Side-chain swaps in a minibinder for a MerR family regulator

The target was a MerR family transcriptional regulator from Desulfobacca acetoxidans.

Target sequence: MKDAAPLPEGGDSMAKYPQAPGKPGPPLFTRMVAAQLARVSLEFLSLCEAQDLLRPRELAGGEPGYSFEDIQRLVLIRRFHDLLGLDLEAVEVVLHLREQVLYLRARMEEMERRFTLKEKELLEEIESLRRRLAVLQE

Starting binder sequence: MSSSSEEELEADRRFLRSAKRRHASLAKLFDRILRKIAKRKKDGKLTKKQERELAKLKESLDELEERLERFSRRVFGKR

Predicted complex (target, then binder):
Amino acid sequence: MKDAAPLPEGGDSMAKYPQAPGKPGPPLFTRMVAAQLARVSLEFLSLCEAQDLLRPRELAGGEPGYSFEDIQRLVLIRRFHDLLGLDLEAVEVVLHLREQVLYLRARMEEMERRFTLKEKELLEEIESLRRRLAVLQE
Amino acid sequence: MSSSSEEELEADRRFLRSAKRRHASLAKLFDRILRKIAKRKKDGKLTKKQERELAKLKESLDELEERLERFSRRVFGKR
């Protein structure tokens, strides 16, 4: 259950989302290295973990660790926290908003492409029928 | 015949109705975030960096609204 399902939360609750759409890569970095790469303290990282903004996974040696995608998310959390002056609870809401907008945009783009293709196919079919009818009249 | 195409169109219509509701909810959430940030600032002013980040998100919401409107006209037709 704690393995964050990619299900969107109904309404605007404090749902825990996976780091990025699709699959995250394997954990490769210890907590210490991840914090250094994202330019945050271990204390800040611990606060993010307590808010379930990030969830470490087990490295090969059994230590908790993070993937590249996790580090990218941690950088984004830091930027929203520092730039917008938001506590981590509010950062989670902003991240949720951003992710929902991106999801809807991607779905709209896919539907628009599919619909445009269908319109083109229909027009080609109409033109083919017109040619066949013209031949019969000759 | 018509069954597969009609099912696909009906699914698109359901998605568009749901997406419009979700977008409206996200727009309200964005407004609440703005008010929260403005209330924290004693002088009521955002930094230029804050303005830029919020503007990006607002622009994305507005663009999504425009896309939803345009695609709805294609799917539901003009009257």
């Amino acid at each position: 259950m704690k393995d964050a399902a990619p299900l969107p939360e109904g309404g605007d609750s404090m749902a825990k989302y996976p780091q990025a759409p699709g699959k995250p890569g394997p954990p490769l970095f210890t907590r210490m290295v991840a914090a250094q790469l994202a330019r945050v303290s271990l204390e800040f990282l611990s606060l993010c973990e307590a808010q379930d903004l990030l969830r470490p996974r087990e490295l090969a040696g059994g230590e908790p660790g993070y993937s590249f995608e996790d580090i990218q998310r941690l950088v984004l959390i830091r930027r929203f926290h520092d730039l917008l002056g938001l506590d981590l609870e509010a950062v989670e809401v902003v991240l949720h908003l951003r992710e929902q907008v991106l999801y809807l945009r991607a779905r709209m783009e896919e539907m628009e492409r599919r619909f445009t293709l269908k319109e083109k196919e229909l027009l080609e079919e109409i033109e083919s029928l017109r040619r066949r009818l013209a031949v019969l009249q000759e | 015949m018509s069954s597969s195409s009609e099912e696909e169109l009906e699914a698109d219509r359901r998605f568009l109705r749901s997406a419009k509701r979700r977008h409206a909810s996200l727009a309200k959430l964005f407004d609440r975030i703005l008010r929260k940030i403005a209330k924290r600032k004693k002088d009521g002013k955002l930094t230029k960096k804050q303005e830029r980040e919020l503007a990006k998100l607002k622009e994305s919401l507005d663009e999504l609204e425009e896309r939803l409107e345009r695609f709805s006209r294609r799917v539901f037709g003009k009257r």

All structures and changes in binding described here were computed, and none was confirmed by experiment.

The first round combined L26->W in the binder's first helix with R67->Y and R74->L in its second. The variant was predicted to bind far less strongly than the parent sequence (the best design so far) and was discarded. L26 had rested against target L97 and Q100, while the arginines had formed salt bridges, R67 with target E109 and E112, and R74 with E119. No reliable complex emerged, so crowding by tryptophan and loss of charge pairing were only possible causes.

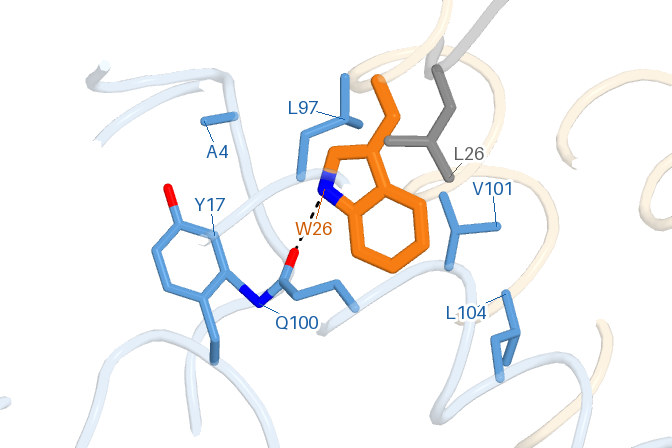
L26->W near target L97, Q100, V101 and L104, with the old side chain gray, the new one orange and target residues blue. Dashes in these pictures mark polar contacts in a single prediction; the text counts only contacts that most of the models share.

Round 2 introduced F76->D near the binder's C-terminus. The target was predicted to find this a tighter partner, and it became the parent sequence. Neither side chain held a steady contact with the target, and binder L16 lost its packing on target M108, so the contacts did not explain the gain.

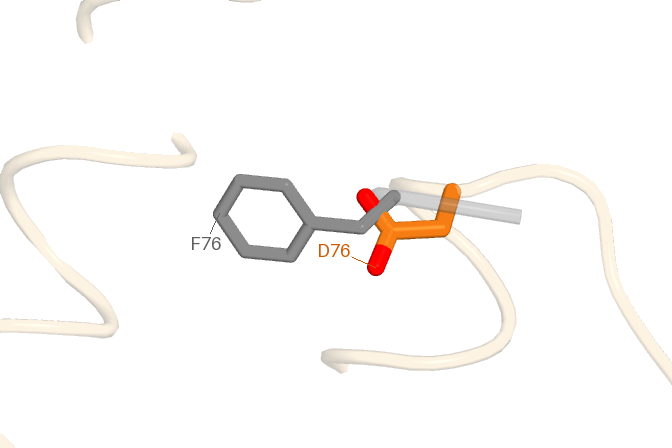
F76->D, with the old binder laid onto the new pose and no target residue near enough to draw.

With L26->A, R40->H, Q50->I and L64->M in round 3, the binder was expected to bind far less avidly, and the swaps were dropped. In the parent sequence, L26 lay against target L97, Q100 and V101, and L64 against L104. Binder R40 paired with target D87, and Q50 hydrogen-bonded to the backbone of target L84. Packing and polar bonds may both have suffered, but the variant could not be placed with confidence.

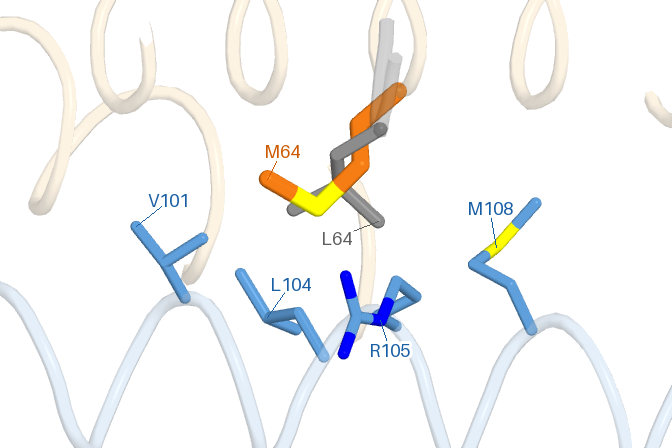
L64->M near target V101, L104, R105 and M108.

Following R74->Q in round 4, the modelled complex was less stable, and arginine was retained. It had lain along target F115, hydrogen-bonded to T116 and formed a salt bridge with E119, whereas glutamine made no lasting contact. This lone swap suggested that the site favored a long, positive side chain that could cover the ring and reach the carboxylate.

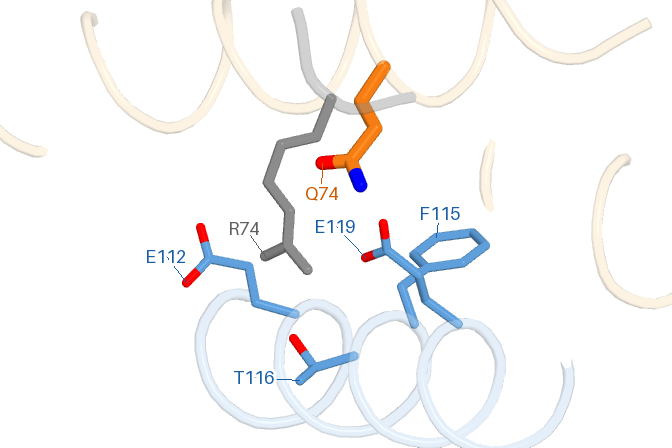
R74->Q near target E112, F115, T116 and E119.

In round 5, the F15->Y, R22->V and S60->Y variant was compared with the parent sequence. Its predicted binding was far worse, and it was set aside. Binder F15 had contacted target R107, M108 and M111, R22 had lain on target L104, and S60 had hydrogen-bonded to target R105. With no dependable model, the effects of the added hydroxyl, the short valine and the bulk at position 60 could not be separated.

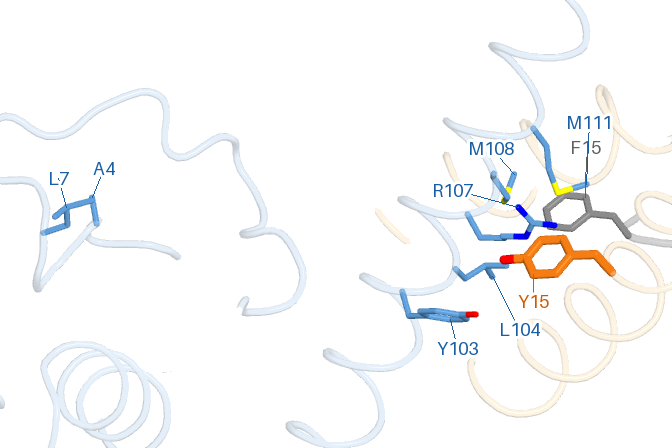
F15->Y near target L104, R107, M108 and M111.

Round 6 assessed E53->I, E63->D, R67->D and F71->A, all in the second helix. The variant was predicted to bind more strongly and became the parent sequence. Binder position 53 gave up a salt bridge with target R79, but isoleucine packed on F80, L83 and L84, a plausible match for that nonpolar patch. D63 kept the salt bridge to target R105 and added packing against it. The gain came even though D67 traded salt bridges with target E109 and E112 for contact with M108, and A71 only grazed the surface that phenylalanine had covered. No single swap could be credited.

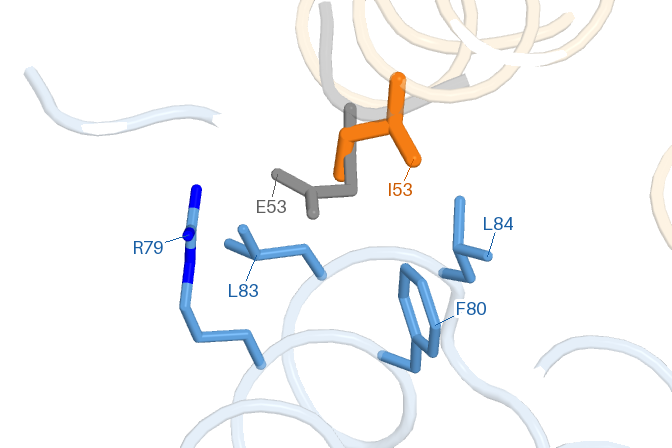
E53->I near target R79, F80, L83 and L84.

When S5->D was engineered into the binder's N-terminal end in round 7, the target was predicted to find it an essentially unchanged partner, and serine stayed. Aspartate formed a new salt bridge with target K118, and binder E8 gained one with target R114. Such peripheral charge pairs may earn little because water competes for them.

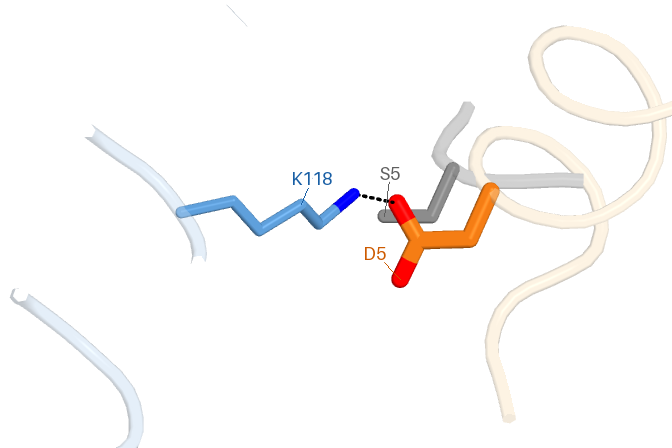
S5->D near target K118.

With F30->Y, L61->K and D63->E in round 8, the binder was expected to bind far less avidly, and the parent sequence stood. Y30 still packed on target L97, and E63 still paired with target R105. K61, however, scarcely reached target V101, on which leucine had packed. A charge at this hydrophobic contact was a plausible cause, although the tyrosine hydroxyl might also have been costly.

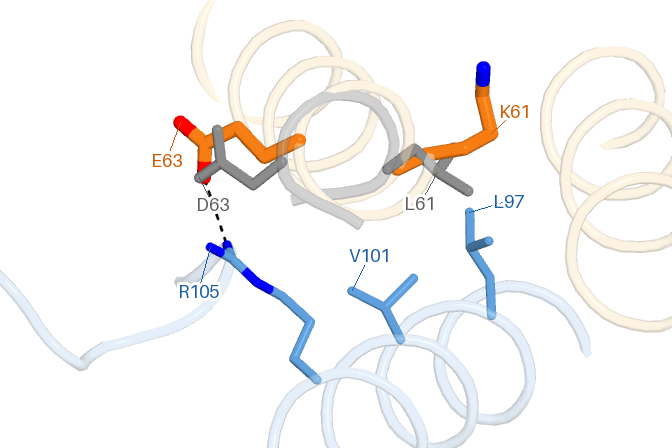
D63->E and L61->K near target L97, V101 and R105.

Following K49->M, L54->W, L57->Y and L68->M in round 9, the computed complex was less stable, and none was kept. M49 settled on target L83, W54 reached target L84 and V94, and M68 preserved the contact with target M108. Y57 left target R98 for L7 and F80. Meanwhile binder I37 and I53 lost packing on target L84 and F80, respectively, and R40 lost its hydrogen bond to the backbone of target G85. The large rings may have displaced their neighbors.

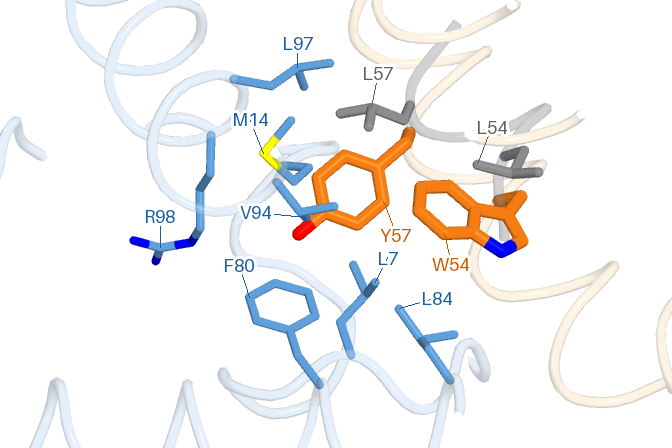
L57->Y and L54->W near target L7, F80, L84, V94 and R98.

The L16->Y, L57->M and V75->E variant of round 10 was judged worse in predicted binding and was not pursued. Y16 touched target M108 and M111 as leucine had, while M57 shifted from target R98 to V94. E75 lost valine's contact with target F115, an aromatic surface poorly suited to a carboxylate. Binder I53 and L61 also lost packing, so the cost may have been spread along the second helix.

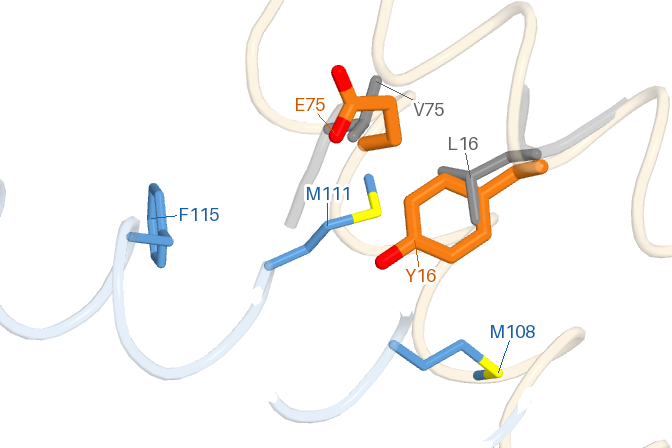
L16->Y and V75->E near target M108, M111 and F115.

Round 11 assessed R70->F, A71->L, R74->K and V75->R. The variant was predicted to bind less strongly and was discarded. L71 packed on target M108, M111, E112 and F115, but F70 gave up a salt bridge with E112, and R75 lost contact with F115. K74 still lay on that ring, yet lacked arginine's salt bridges to target E112 and E119. Positive charge alone apparently did not reproduce arginine's reach and bonding geometry.

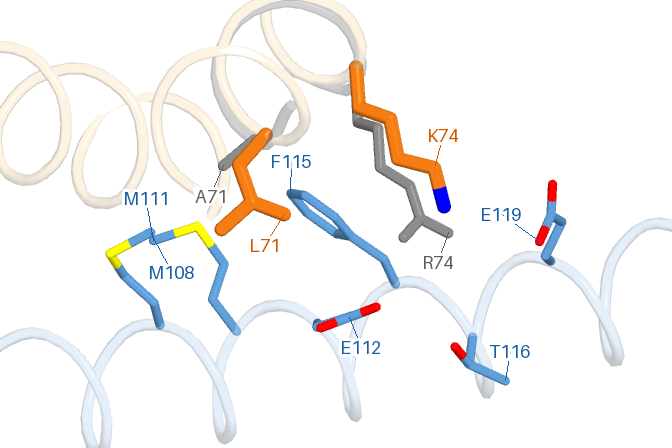
R74->K and A71->L near target M111, E112, F115 and E119.

With E8->H engineered into the first helix in round 12, the target was predicted to find the binder much the same partner, and the swap was not adopted. Glutamate had only brushed target K118, and histidine made no steady contact, so there seemed to be little to lose.

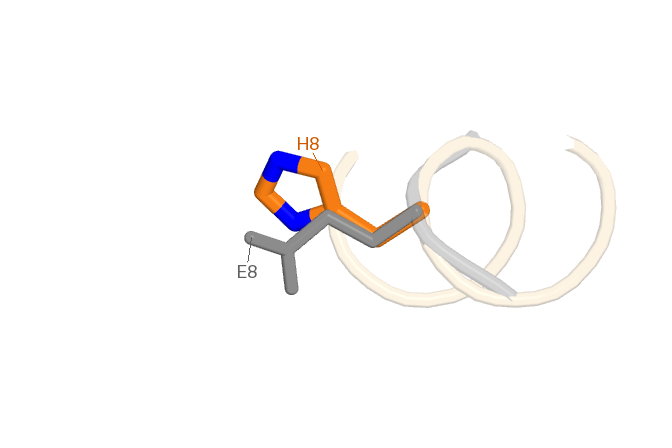
E8->H, with the old binder laid onto the new pose and no target residue within drawing range.

With K36->I, I53->G and S60->F in round 13, the binder was expected to bind less avidly, and the parent sequence remained. F60 gained packing on target R98, V101 and L102, but I36 lost lysine's contact with target A90. G53 barely met target L84, where isoleucine had covered F80, L83 and L84. Uncovering this patch, with a residue that also weakens helices, may have outweighed the new packing.

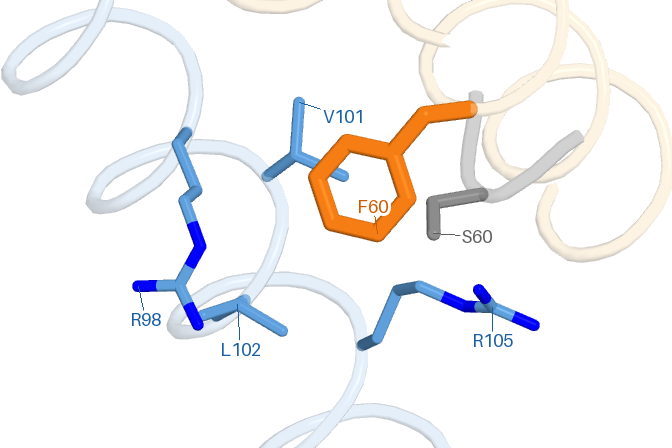
S60->F near target R98, V101, L102 and R105.

Following R22->M, Q50->M and L57->V in round 14, the complex was predicted to be far less stable, and the swaps were abandoned. Binder R22 had hydrogen-bonded to target Q100 and lain on L104, while Q50 and L57 had packed on target L84 and R98, respectively. Methionine could not supply arginine's hydrogen bond, and valine had less reach than leucine, but no trustworthy complex was available to test either explanation.

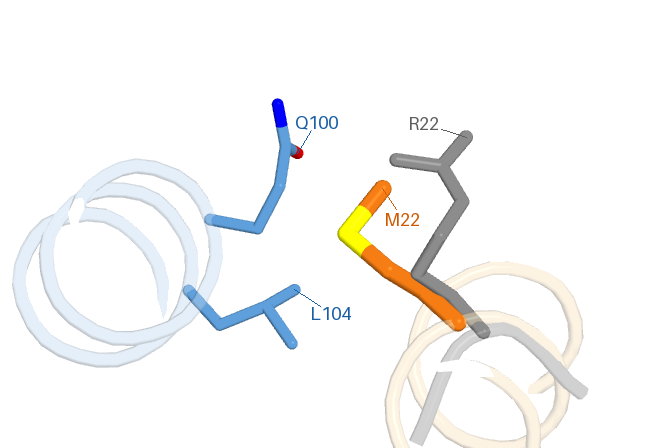
R22->M near target Q100 and L104.

In round 15, the L29->I, I37->V and S60->G variant was judged better in predicted binding and became the parent sequence. I29 only grazed target V93, whereas leucine had packed on V93 and L97. V37 kept the contacts with target L84 and L86, and G60, like serine, hardly touched the target. Elsewhere, binder K36, R40 and L54 gained packing on target L86, G85 and L84, respectively. Trimming side chains may have let the binder settle closer to this loop, though no swap was isolated.

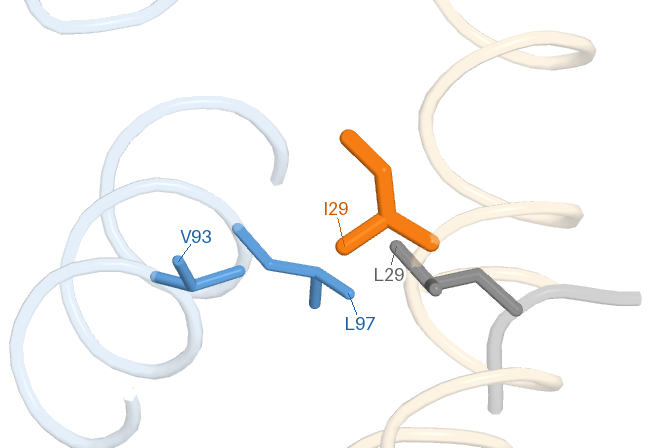
L29->I near target V93 and L97.

Round 16 assessed R40->K, K56->E and V75->A. The variant was predicted to bind about as strongly as the parent sequence, which was retained. K40 reproduced arginine's hydrogen bond to the backbone of target G85, suggesting that either long donor would serve. Binder position 56 made no steady contact with either charge, and A75 loosened the contact with target F115 at no evident net cost.

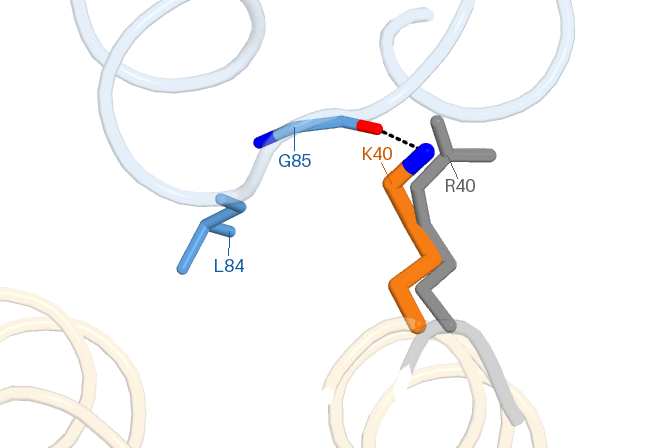
R40->K near target L84 and G85.

When F15->V, S18->D, K36->M and L54->I were engineered in round 17, the target was predicted to find an equivalent partner, and they were not carried forward. V15 still met target R107 and M111, and position 18 stayed clear of the target. M36 kept target A90 and exchanged L86 for V93, while I54 lost target L84. New packing of binder I33 and L57 on target L97 may have offset the losses.

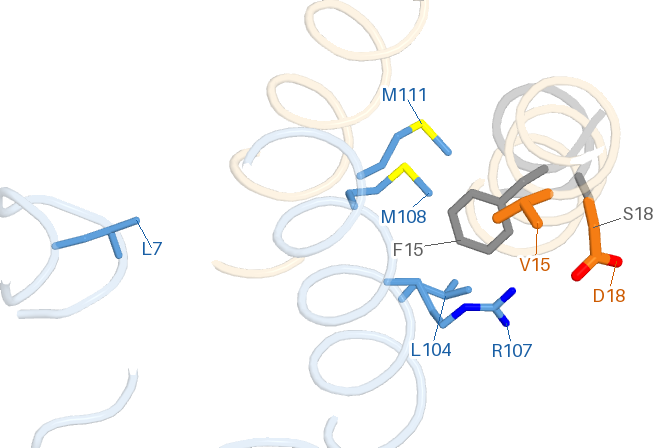
F15->V and S18->D near target L104, R107, M108 and M111.

With D63->E alone in round 18, the binder was expected to bind much as before, and aspartate stayed. Both acids packed against target R105 and formed a salt bridge with it. This tolerance suggested that F30->Y, L61->K or both had caused the decline in round 8.

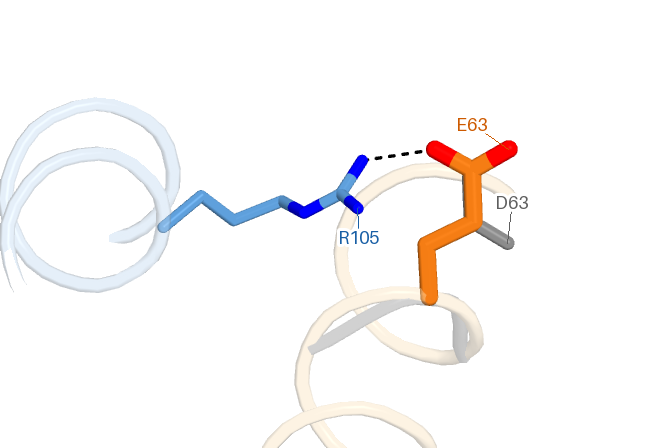
D63->E near target R105, with the old binder laid onto the new pose.

The best design was therefore that of round 15, carrying L29->I, I37->V, E53->I, S60->G, E63->D, R67->D, F71->A and F76->D. It was predicted to bind far better than the starting design, with a confidently modelled interface.

Final binder sequence: MSSSSEEELEADRRFLRSAKRRHASLAKIFDRILRKVAKRKKDGKLTKKQERILAKLKEGLDDLEEDLERASRRVDGKR

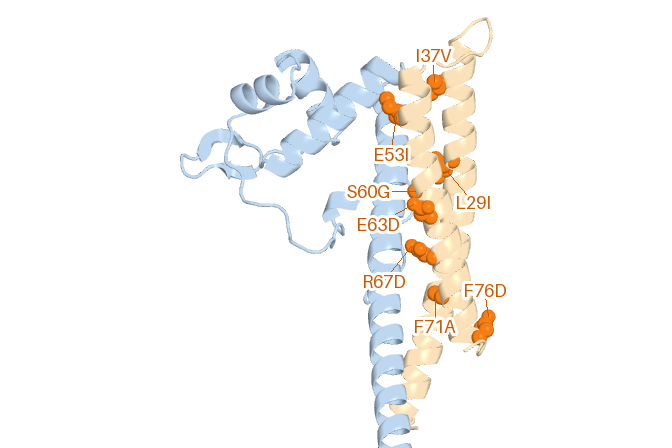
The whole final complex, with the target pale blue, the binder pale orange and side chains that differ from the start as orange spheres.

The predictions favored a hydrophobic strip along both binder helices. Binder V37, I53 and L54 covered the patch around target L84, while L26, F30 and I33 met target V94 and L97. Binder L61 and L64 lay on target V101 and L104, and F15, L16 and L68 on the region of target M108 and M111. Most of these binder side chains were aliphatic and of moderate size.

Around that strip, the predictions favored arginine at binder position 74 for target E112, F115 and E119, and either acid at 63 for target R105, which binder D67 also paired with in the final model. Arginine or lysine at 40 served the backbone of target G85, and the best design kept binder R22 for target Q100 and R70 for target E112. Added charge pairing at the binder's N-terminal end brought no predicted benefit. The changes to avoid, mostly inferred from combined swaps, were charges at binder positions 61 and 75, large rings at 26, 54, 57 and 60, stripping the side chain from 26 or 53, and replacing R22 or R74.